An aspartate on a strand of the target lay at the heart of this site, met by lysine and tyrosine side chains from the starting nanobody. The target was a putative auto-transporter adhesin head GIN domain-containing protein from Sphingomonadales. All structures and binding changes here were computed predictions, not laboratory observations.

Target sequence: MLRNFARALAGVAVMGLATSLAGCDGGNISFNGKKGVPLADLDLSGAAPTGIALLGPDNVRITRGDKLAITVEGEGADKLRFALSEGQLGITREDWKLGQSTRAATVNVTLPALSEVVLAGSGNLTTDQLGGSDAKITVAGSGVVEARAIDAQKLGIDVVGSGKLRAAGKARELKMTVAGSGDAEMDGLTVDDVKVDVAGSGNARFASIGHVNANIMGSGEVRVFGRATCKVSAMGSGKLVCENGVTPNSDKDTAGAADASEDADGQ

Starting nanobody: QLQLVESGGGLVQAGGSLRLSCTASGSVDKMGWFRQGPGKEREFVAYIIIAYPIHYYADSVKGRFTISRDNAKNTLYLQMNSLKSEDTAVYYCAAKNYRDDGSLVWGKGTRVTVSS

Computed backbone of the complex, before any changes:
């Protein structure tokens, strides 16, 4: 009996040591099942990635060019780790821990086309282009993404936490979430049709002359430049601001949001 | 239609622990926990991006709450430790799937009451 309990207690170490990049230590981080390697060991023989993920406190600068090229600079660049998997380039820092002071390195990436960027952590990511049929931007944490020349059919944006997105260009459809206290400053982004969800106190700004449907839970503000047709479902003190005014959403979206508080669990 | 079912809420004394669950009826790309306290606005608690797995937490719960996921059960968990009276709220699960219409889908919520 005692032998079995002692061995069962040894298994507890597994629970407390499974770390993820976003919440914890930087360590040896897996990216889509691949461990990061130093740049010199990165296998570049395949097709160029169309997605880049920066995980940690470093900086990434992305420019359009004919071929994939990666250079690194700055103090601590030897701690950078890279993984290529499933069309995604992951960039992280060995032994990085959340809240630890580190000197940021810079990674310069040139590639032919970019359709997805992810920033997780406190770093900075800039790109001079982002596009294609389905483009995506994720800002998770306190860092900053700047995407200067978006040209997409469908654009998905998530700003989660306290970070910031700056973006400009055009898209036909935008589906955006701002969750937390972060901001999407996209005055120069023109979009035909928009669905935006805000949960918390974060803000979003963009241009549209098409249709904007906003669902706002909390105190955040969505501001639309241009003469779009705007509908809002709001719960809290947040608002949608449009040049042509705003009408309440007349369908289930408003009713569903209002009903959620009455059907809460615990009963 | 994507549906989310929360469970695990209840009454607990300050300093105690609870584990919330949220099961999704279909494929999701991102999931998170939000909460709404009495007389307060809905606020972010924790978030996961499934493909990378990236976990992010509101400052008010860092070190006390842990988000995790069981991919086989399509279930998101929130382990809440060292609970405080300020944590009293209805906790909502939210999820997003870009392959559908990309809209944020909400569960009905589960009530957590922390008594002092």
């Amino acid at each position: 009996m005692l032998r079995n309990f002692a061995r069962a207690l040894a298994g507890v170490a597994v629970m407390g040591l499974a770390t993820s990049l976003a919440g914890c230590d930087g360590g040896n981080i897996s990216f889509n099942g691949k461990k990061g390697v130093p740049l010199a060991d990165l296998d570049l023989s395949g097709a160029a990635p169309t997605g880049i993920a920066l995980l940690g406190p470093d900086n990434v600068r992305i420019t359009r060019g004919d071929k994939l090229a990666i250079t690194v600079e700055g103090e601590g660049a030897d701690k950078l780790r890279f993984a290529l998997s499933e069309g995604q380039l992951g960039i992280t820092r060995e032994d990085w821990k959340l809240g630890q002071s580190t000197r940021a390195a810079t990674v310069n990436v040139t590639l032919p086309a970019l359709s997805e960027v992810v920033l997780a952590g406190s770093g900075n990511l800039t790109t001079d282009q982002l596009g294609g049929s389905d483009a995506k931007i994720t800002v998770a944490g306190s860092g900053v993404v700047e995407a200067r020349a978006i040209d997409a059919q469908k654009l998905g944006i998530d700003v989660v936490g306290s970070g910031k997105l700056r973006a400009a260009g055009k898209a036909r459809e935008l589906k955006m979430t701002v969750a937390g206290s972060g901001d999407a400053e996209m005055d120069g982004l023109t979009v035909d049709d928009v669905k935006v969800d805000v949960a918390g106190s974060g803000n979003a700004r963009f241009a549209s002359i098409g249709h904007v449907n906003a669902n706002i839970m909390g105190s955040g503000e969505v501001r639309v430049f241009g003469r779009a047709t705007c509908k809002v479902s709001a719960m809290g003190s947040g608002k949608l601001v449009c040049e042509n005014g705003v009408t309440p959403n007349s369908d289930k979206d408003t009713a569903g949001a209002a009903d959620a508080s009455e059907d809460a669990d615990g009963q | 239609q994507l549906q989310l079912v929360e469970s695990g809420g209840g009454l607990v004394q300050a300093g105690g622990s609870l584990r919330l669950s949220c099961t999704a009826s279909g494929s999701v790309d991102k999931m998170g926990w939000f909460r709404q306290g009495p007389g307060k606005e809905r606020e972010f608690v924790a978030y996961i991006i499934i493909a990378y797995p990236i976990h992010y937490y509101a400052d008010s719960v860092k070190g006390r709450f842990t988000i995790s996921r069981d991919n086989a059960k399509n279930t998101l968990y929130l382990q809440m430790n060292s609970l405080k009276s300020e944590d009293t709220a209805v906790y909502y699960c939210a999820a997003k799937n870009y392959r559908d219409d990309g809209s944020l889908v909400w569960g009905k919520g589960t009530r957590v009451t922390v008594s002092s």

Numbering ran sequentially along each chain, not by an antibody scheme, making that aspartate Asp158. Each round edited the template, the best nanobody design up to that point.

Round 1 introduced Tyr56Gln/Gly102Glu, and the predicted interaction stayed much the same. Gln56 lay against target Ala140 and Gly141, where the tyrosine had covered Gly141 and Gly161, and Glu102 made fuller contact with target Lys175. Binder Lys30 and Glu41 lost hydrogen bonds as the pose moved, perhaps cancelling any gain. Neither edit was kept.

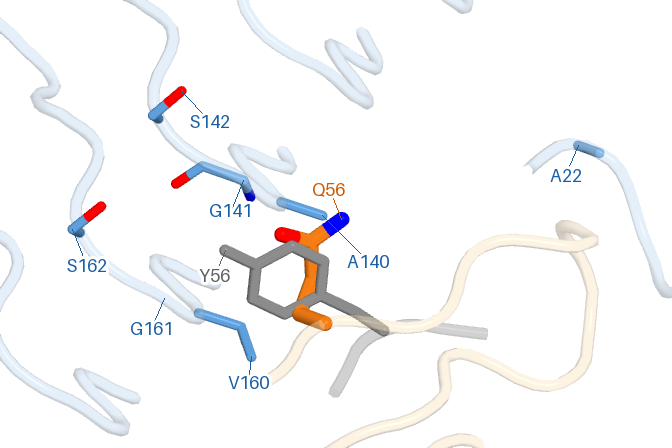
Tyr56Gln, with the old side chain in gray, the new in orange, and target residues including Ala140, Gly141 and Gly161 in blue. In every panel, a dashed line is a polar contact in that particular model; the text counts only contacts that most of the models share.

In round 2, the Tyr47His variant's affinity was estimated to be lower than the template's. Tyr47 had hydrogen-bonded to target Asp158 and rested on Val160. The shorter, more polar histidine may have served neither well, but the variant could not be placed reliably. The tyrosine stayed.

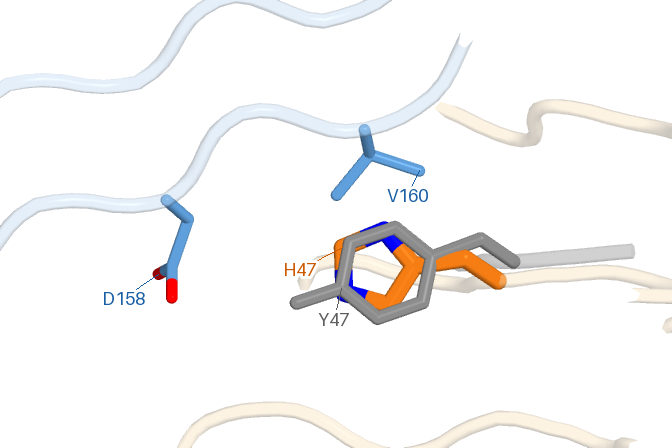
Tyr47His beside target Asp158 and Val160.

For Tyr98Phe in round 3, binding was expected to hold. Removing the hydroxyl ended a hydrogen bond to target Asp158, and the ring also left target Lys136. Those contacts apparently contributed little, and the template was unchanged.

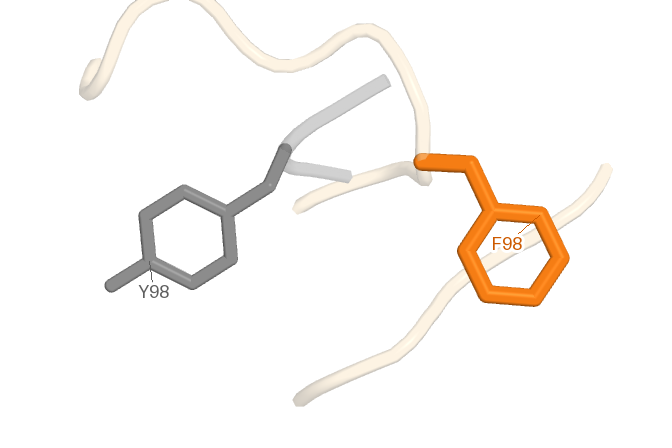
Tyr98Phe, with the old binder laid onto the new pose and no target residue near enough to draw.

With Lys30Asn/Asp101Glu in round 4, the modelled interaction persisted at about the same strength. Lys30 had formed a salt bridge with target Asp158 and a hydrogen bond to Thr138, whereas Asn30 simply hydrogen-bonded to Asp158. Glu101 preserved a backbone hydrogen bond to target Lys175 but lost the salt bridge to Lys195. The edits' effects could not be separated, and the pair was set aside.

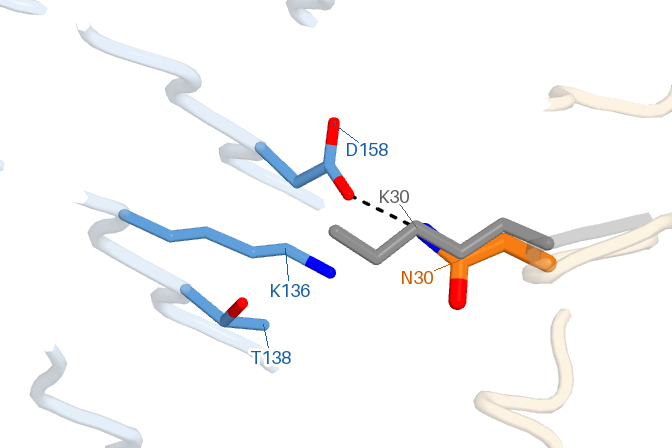
Lys30Asn with target Lys136, Thr138 and Asp158.

Round 5's Tyr52Phe variant had an estimated affinity close to the template's. Phe52 still touched target Phe31, but gave up Ala53, Val118 and the hydrogen bonds to Gln88 and Glu116. The contacts did not explain why this cost so little. Tyr52 remained.

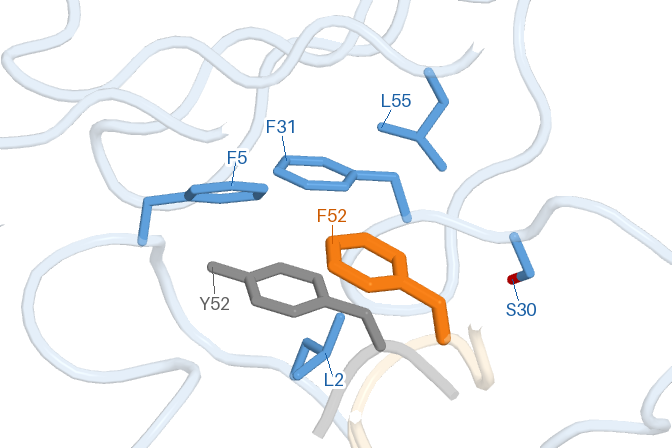
Tyr52Phe near target Phe31 and Leu55, with the old binder laid onto the new pose.

For Tyr56Gly in round 6, predicted binding held again. Deleting the ring removed its contacts with target Gly141 and Gly161, while binder Tyr47 reached target Ala140 and binder Asp100 gained a backbone hydrogen bond to target Lys175. The ring seemed dispensable, though the edit was not adopted.

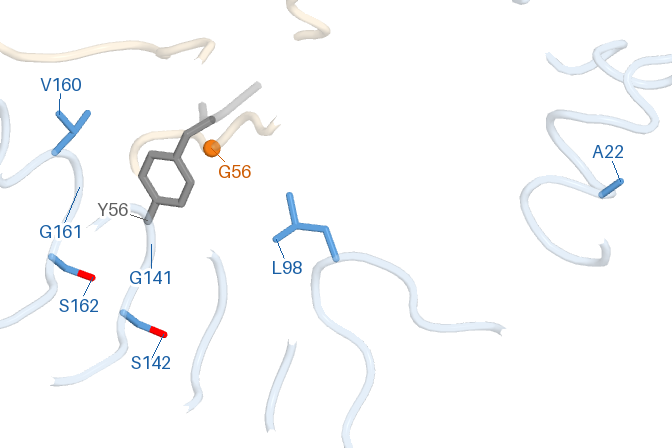
Tyr56Gly near target Gly141, Val160 and Gly161.

Once His55Thr was introduced in round 7, the computed interaction was essentially unaltered. The histidine had only grazed target Ala22 and Gly23, and threonine found no lasting partner, suggesting a peripheral position. The template kept His55.

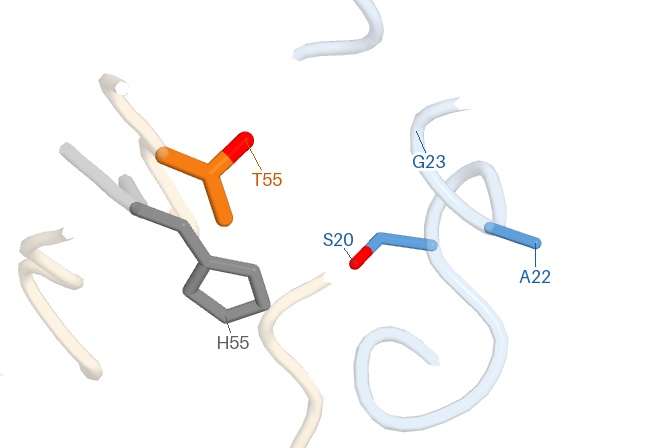
His55Thr with target Ser20, Ala22 and Gly23.

In round 8, affinity for Tyr52Phe/Ile54Thr was estimated to be below the template's, and both edits were dropped. Ile54 had nestled against target Leu55 and Ala120, a nonpolar patch less suited to a small polar threonine. Since Tyr52Phe alone had been tolerated, suspicion fell on Ile54Thr or the combination, although no dependable structure was available to check.

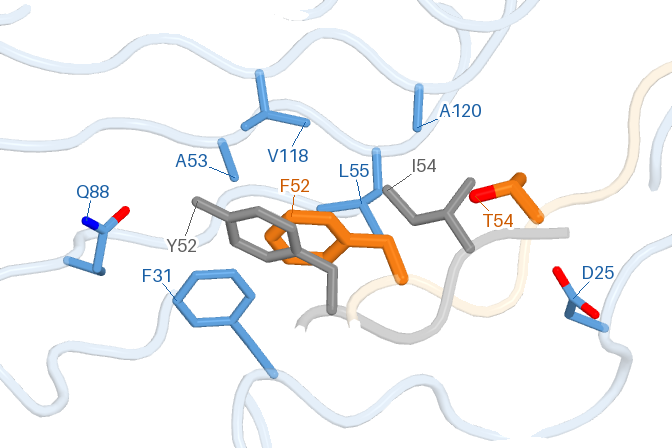
Tyr52Phe/Ile54Thr among target Phe31, Leu55, Gln88, Val118 and Ala120.

Round 9 tried Asp100Tyr, and binding was expected to stay level. Neither side chain engaged the target consistently, which probably explained why exchanging a charge for a ring mattered so little. The edit was not retained.

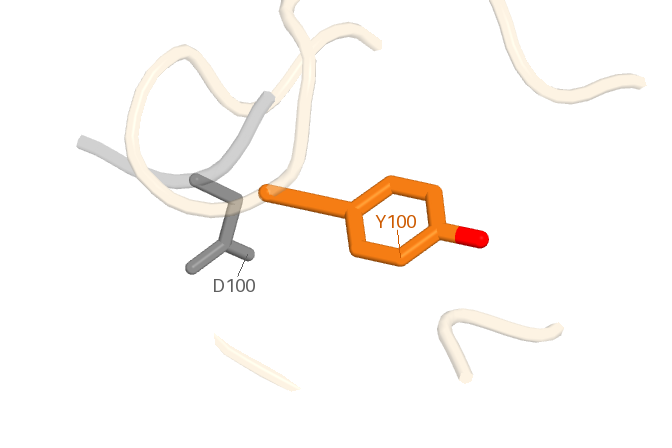
Asp100Tyr, with no target residue close enough to draw.

When round 10 introduced Tyr56Leu/Tyr98Trp, the predicted interaction strengthened. Leu56 settled on target Ala140 and Val160 instead of the glycines, matching an aliphatic side chain to nonpolar strand residues. Trp98 gave up the hydrogen bond to target Asp158, but its broader ring spanned Lys136 and Gly156. Binder Tyr52 also reached target Leu55, while binder Lys30 and Glu41 lost hydrogen bonds to target Thr138 and Ser219, respectively. Better packing plausibly outweighed these losses, but neither edit could be credited alone. Both entered the template.

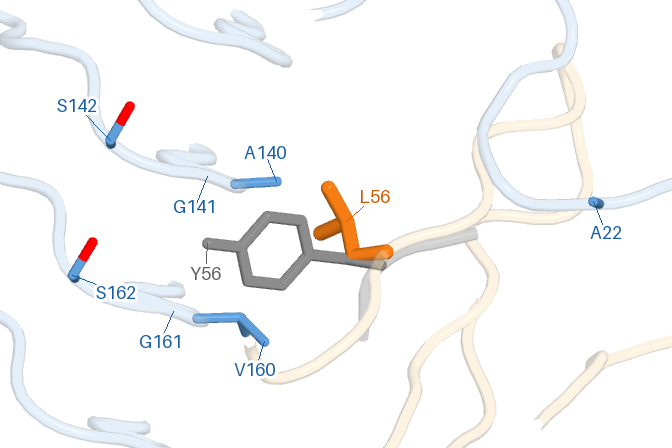
Tyr56Leu with target Ala140, Gly141, Val160 and Gly161.

In round 11, the Ser103Arg variant's affinity was estimated to be higher than that of the updated template. Serine had offered only a hydrogen bond to target Lys195. Arginine lay along target Lys195 and Asp197, formed a salt bridge with Asp197, and hydrogen-bonded to Asn213 and the Val196 backbone. Its length and positively charged, donor-rich tip appeared to suit this cluster of acceptors. It was carried forward.

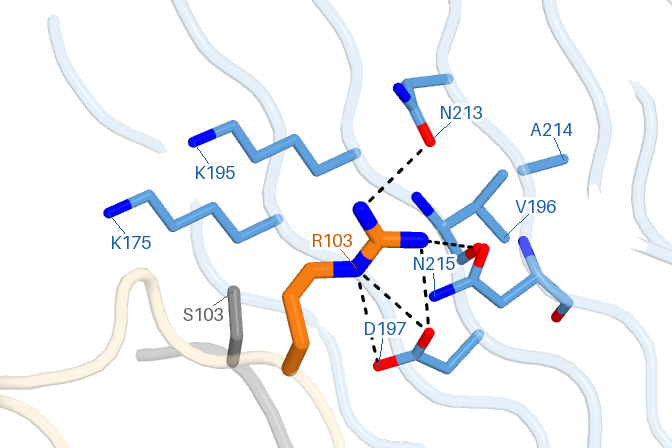
Ser103Arg with target Lys195, Val196, Asp197 and Asn213.

For Lys30Asn alone in round 12, binding was expected to rise. A hydrogen bond replaced the salt bridge to target Asp158, and binder Trp98 now pressed against that aspartate too. With binder Lys96 also pairing with it, a compact neutral donor may have fitted better than another lysine. The flat result in round 4 might have reflected the accompanying Asp101Glu or the earlier template, which lacked Trp98. Asn30 joined the template.

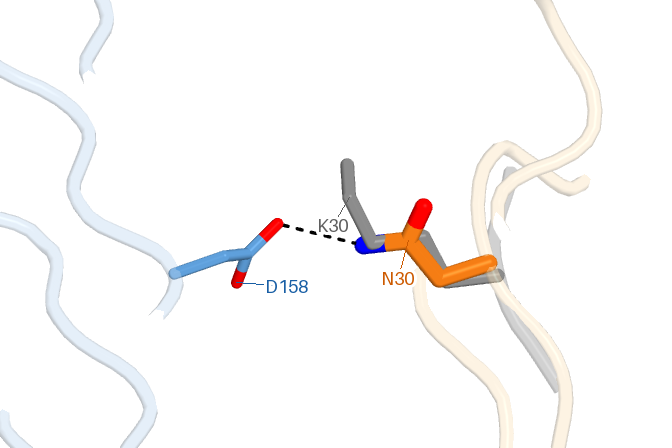
Lys30Asn beside target Asp158.

Once Arg103Leu was introduced in round 13, the modelled interaction weakened sharply. Leucine touched target Lys175, Met176, Lys195 and Asp197, but could not reproduce arginine's salt bridge or hydrogen bonds. Neighbouring binder Leu104 also lost its packing and backbone hydrogen bond with target Asp197, and binder Trp98 left target Lys175. Nonpolar bulk seemed a poor substitute on this charged patch, and Arg103 stayed.

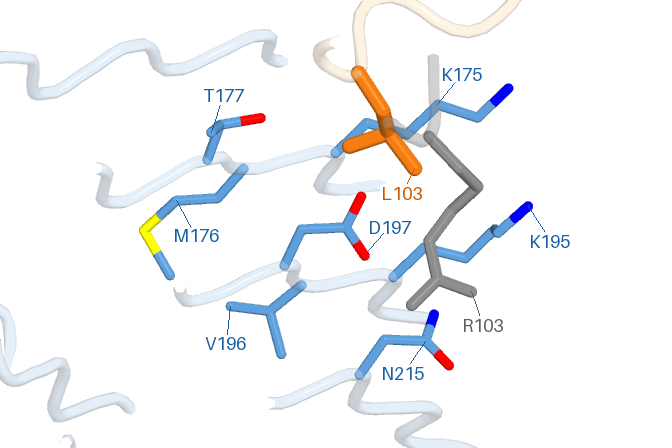
Arg103Leu with target Lys175, Met176, Lys195 and Asp197.

The estimated affinity of round 14's Leu56Met variant was near the template's. Methionine covered target Ala140 and Val160 as leucine had, and added Gly141. Either hydrophobic side chain appeared adequate, and leucine was retained.

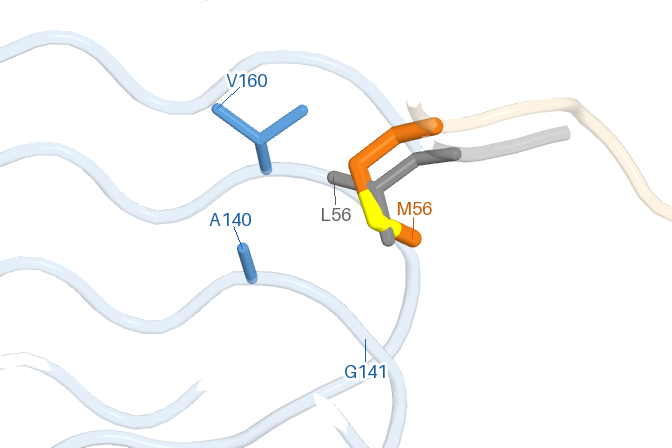
Leu56Met with target Ala140, Gly141 and Val160.

For Asn30His in round 15, binding was predicted to hold. Histidine maintained the hydrogen bond to target Asp158 and leaned against it, while binder Trp98 gained a hydrogen bond to the same residue. Histidine seemed to fill asparagine's role, so the template stood.

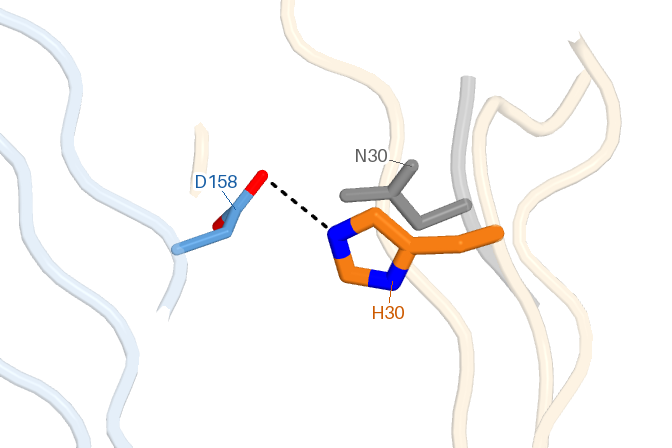
Asn30His beside target Asp158.

The best design overall was the one from round 12, carrying Lys30Asn/Tyr56Leu/Tyr98Trp/Ser103Arg, and its predicted binding was far better than that of the start.

Its sequence: QLQLVESGGGLVQAGGSLRLSCTASGSVDNMGWFRQGPGKEREFVAYIIIAYPIHLYADSVKGRFTISRDNAKNTLYLQMNSLKSEDTAVYYCAAKNWRDDGRLVWGKGTRVTVSS

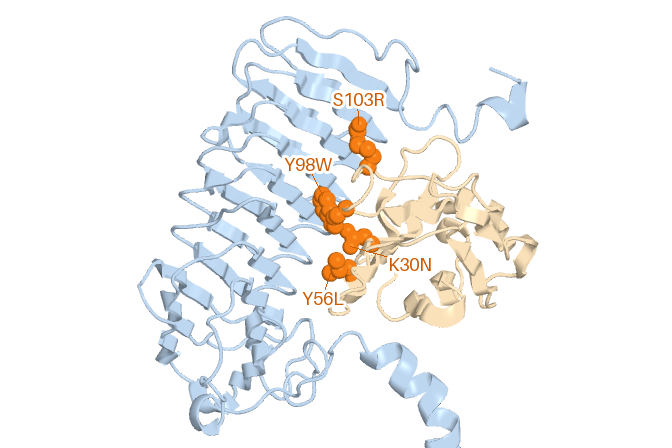
The whole final complex, with the target pale blue, the binder pale orange and the side chains that differ from the start as orange spheres.

Taken together, the predictions favored a binder that met the target's Asp158 and Asp197 with polar partners and covered the nearby nonpolar surface. The clearest preference was arginine at binder position 103, facing Asp197 alongside the backbone hydrogen bond from binder Leu104. Around Asp158, they favored a salt bridge from binder Lys96 with asparagine or histidine at 30. Tryptophan at 98 was favored in company with leucine or methionine at 56, which lay over target Ala140 and Val160.

Binder Tyr47 on target Val160, and binder Ile54 on target Leu55 and Ala120, supplied further packing. Binder Phe34, Phe44 and Trp106 added aromatic contacts, and binder Glu41 hydrogen-bonded to target Ser237, though none of these four was varied. The edits tried at 55 and 100, and Tyr52Phe alone, made little predicted difference. The predictions argued against histidine at 47, threonine at 54 combined with phenylalanine at 52, and above all leucine in place of arginine at 103.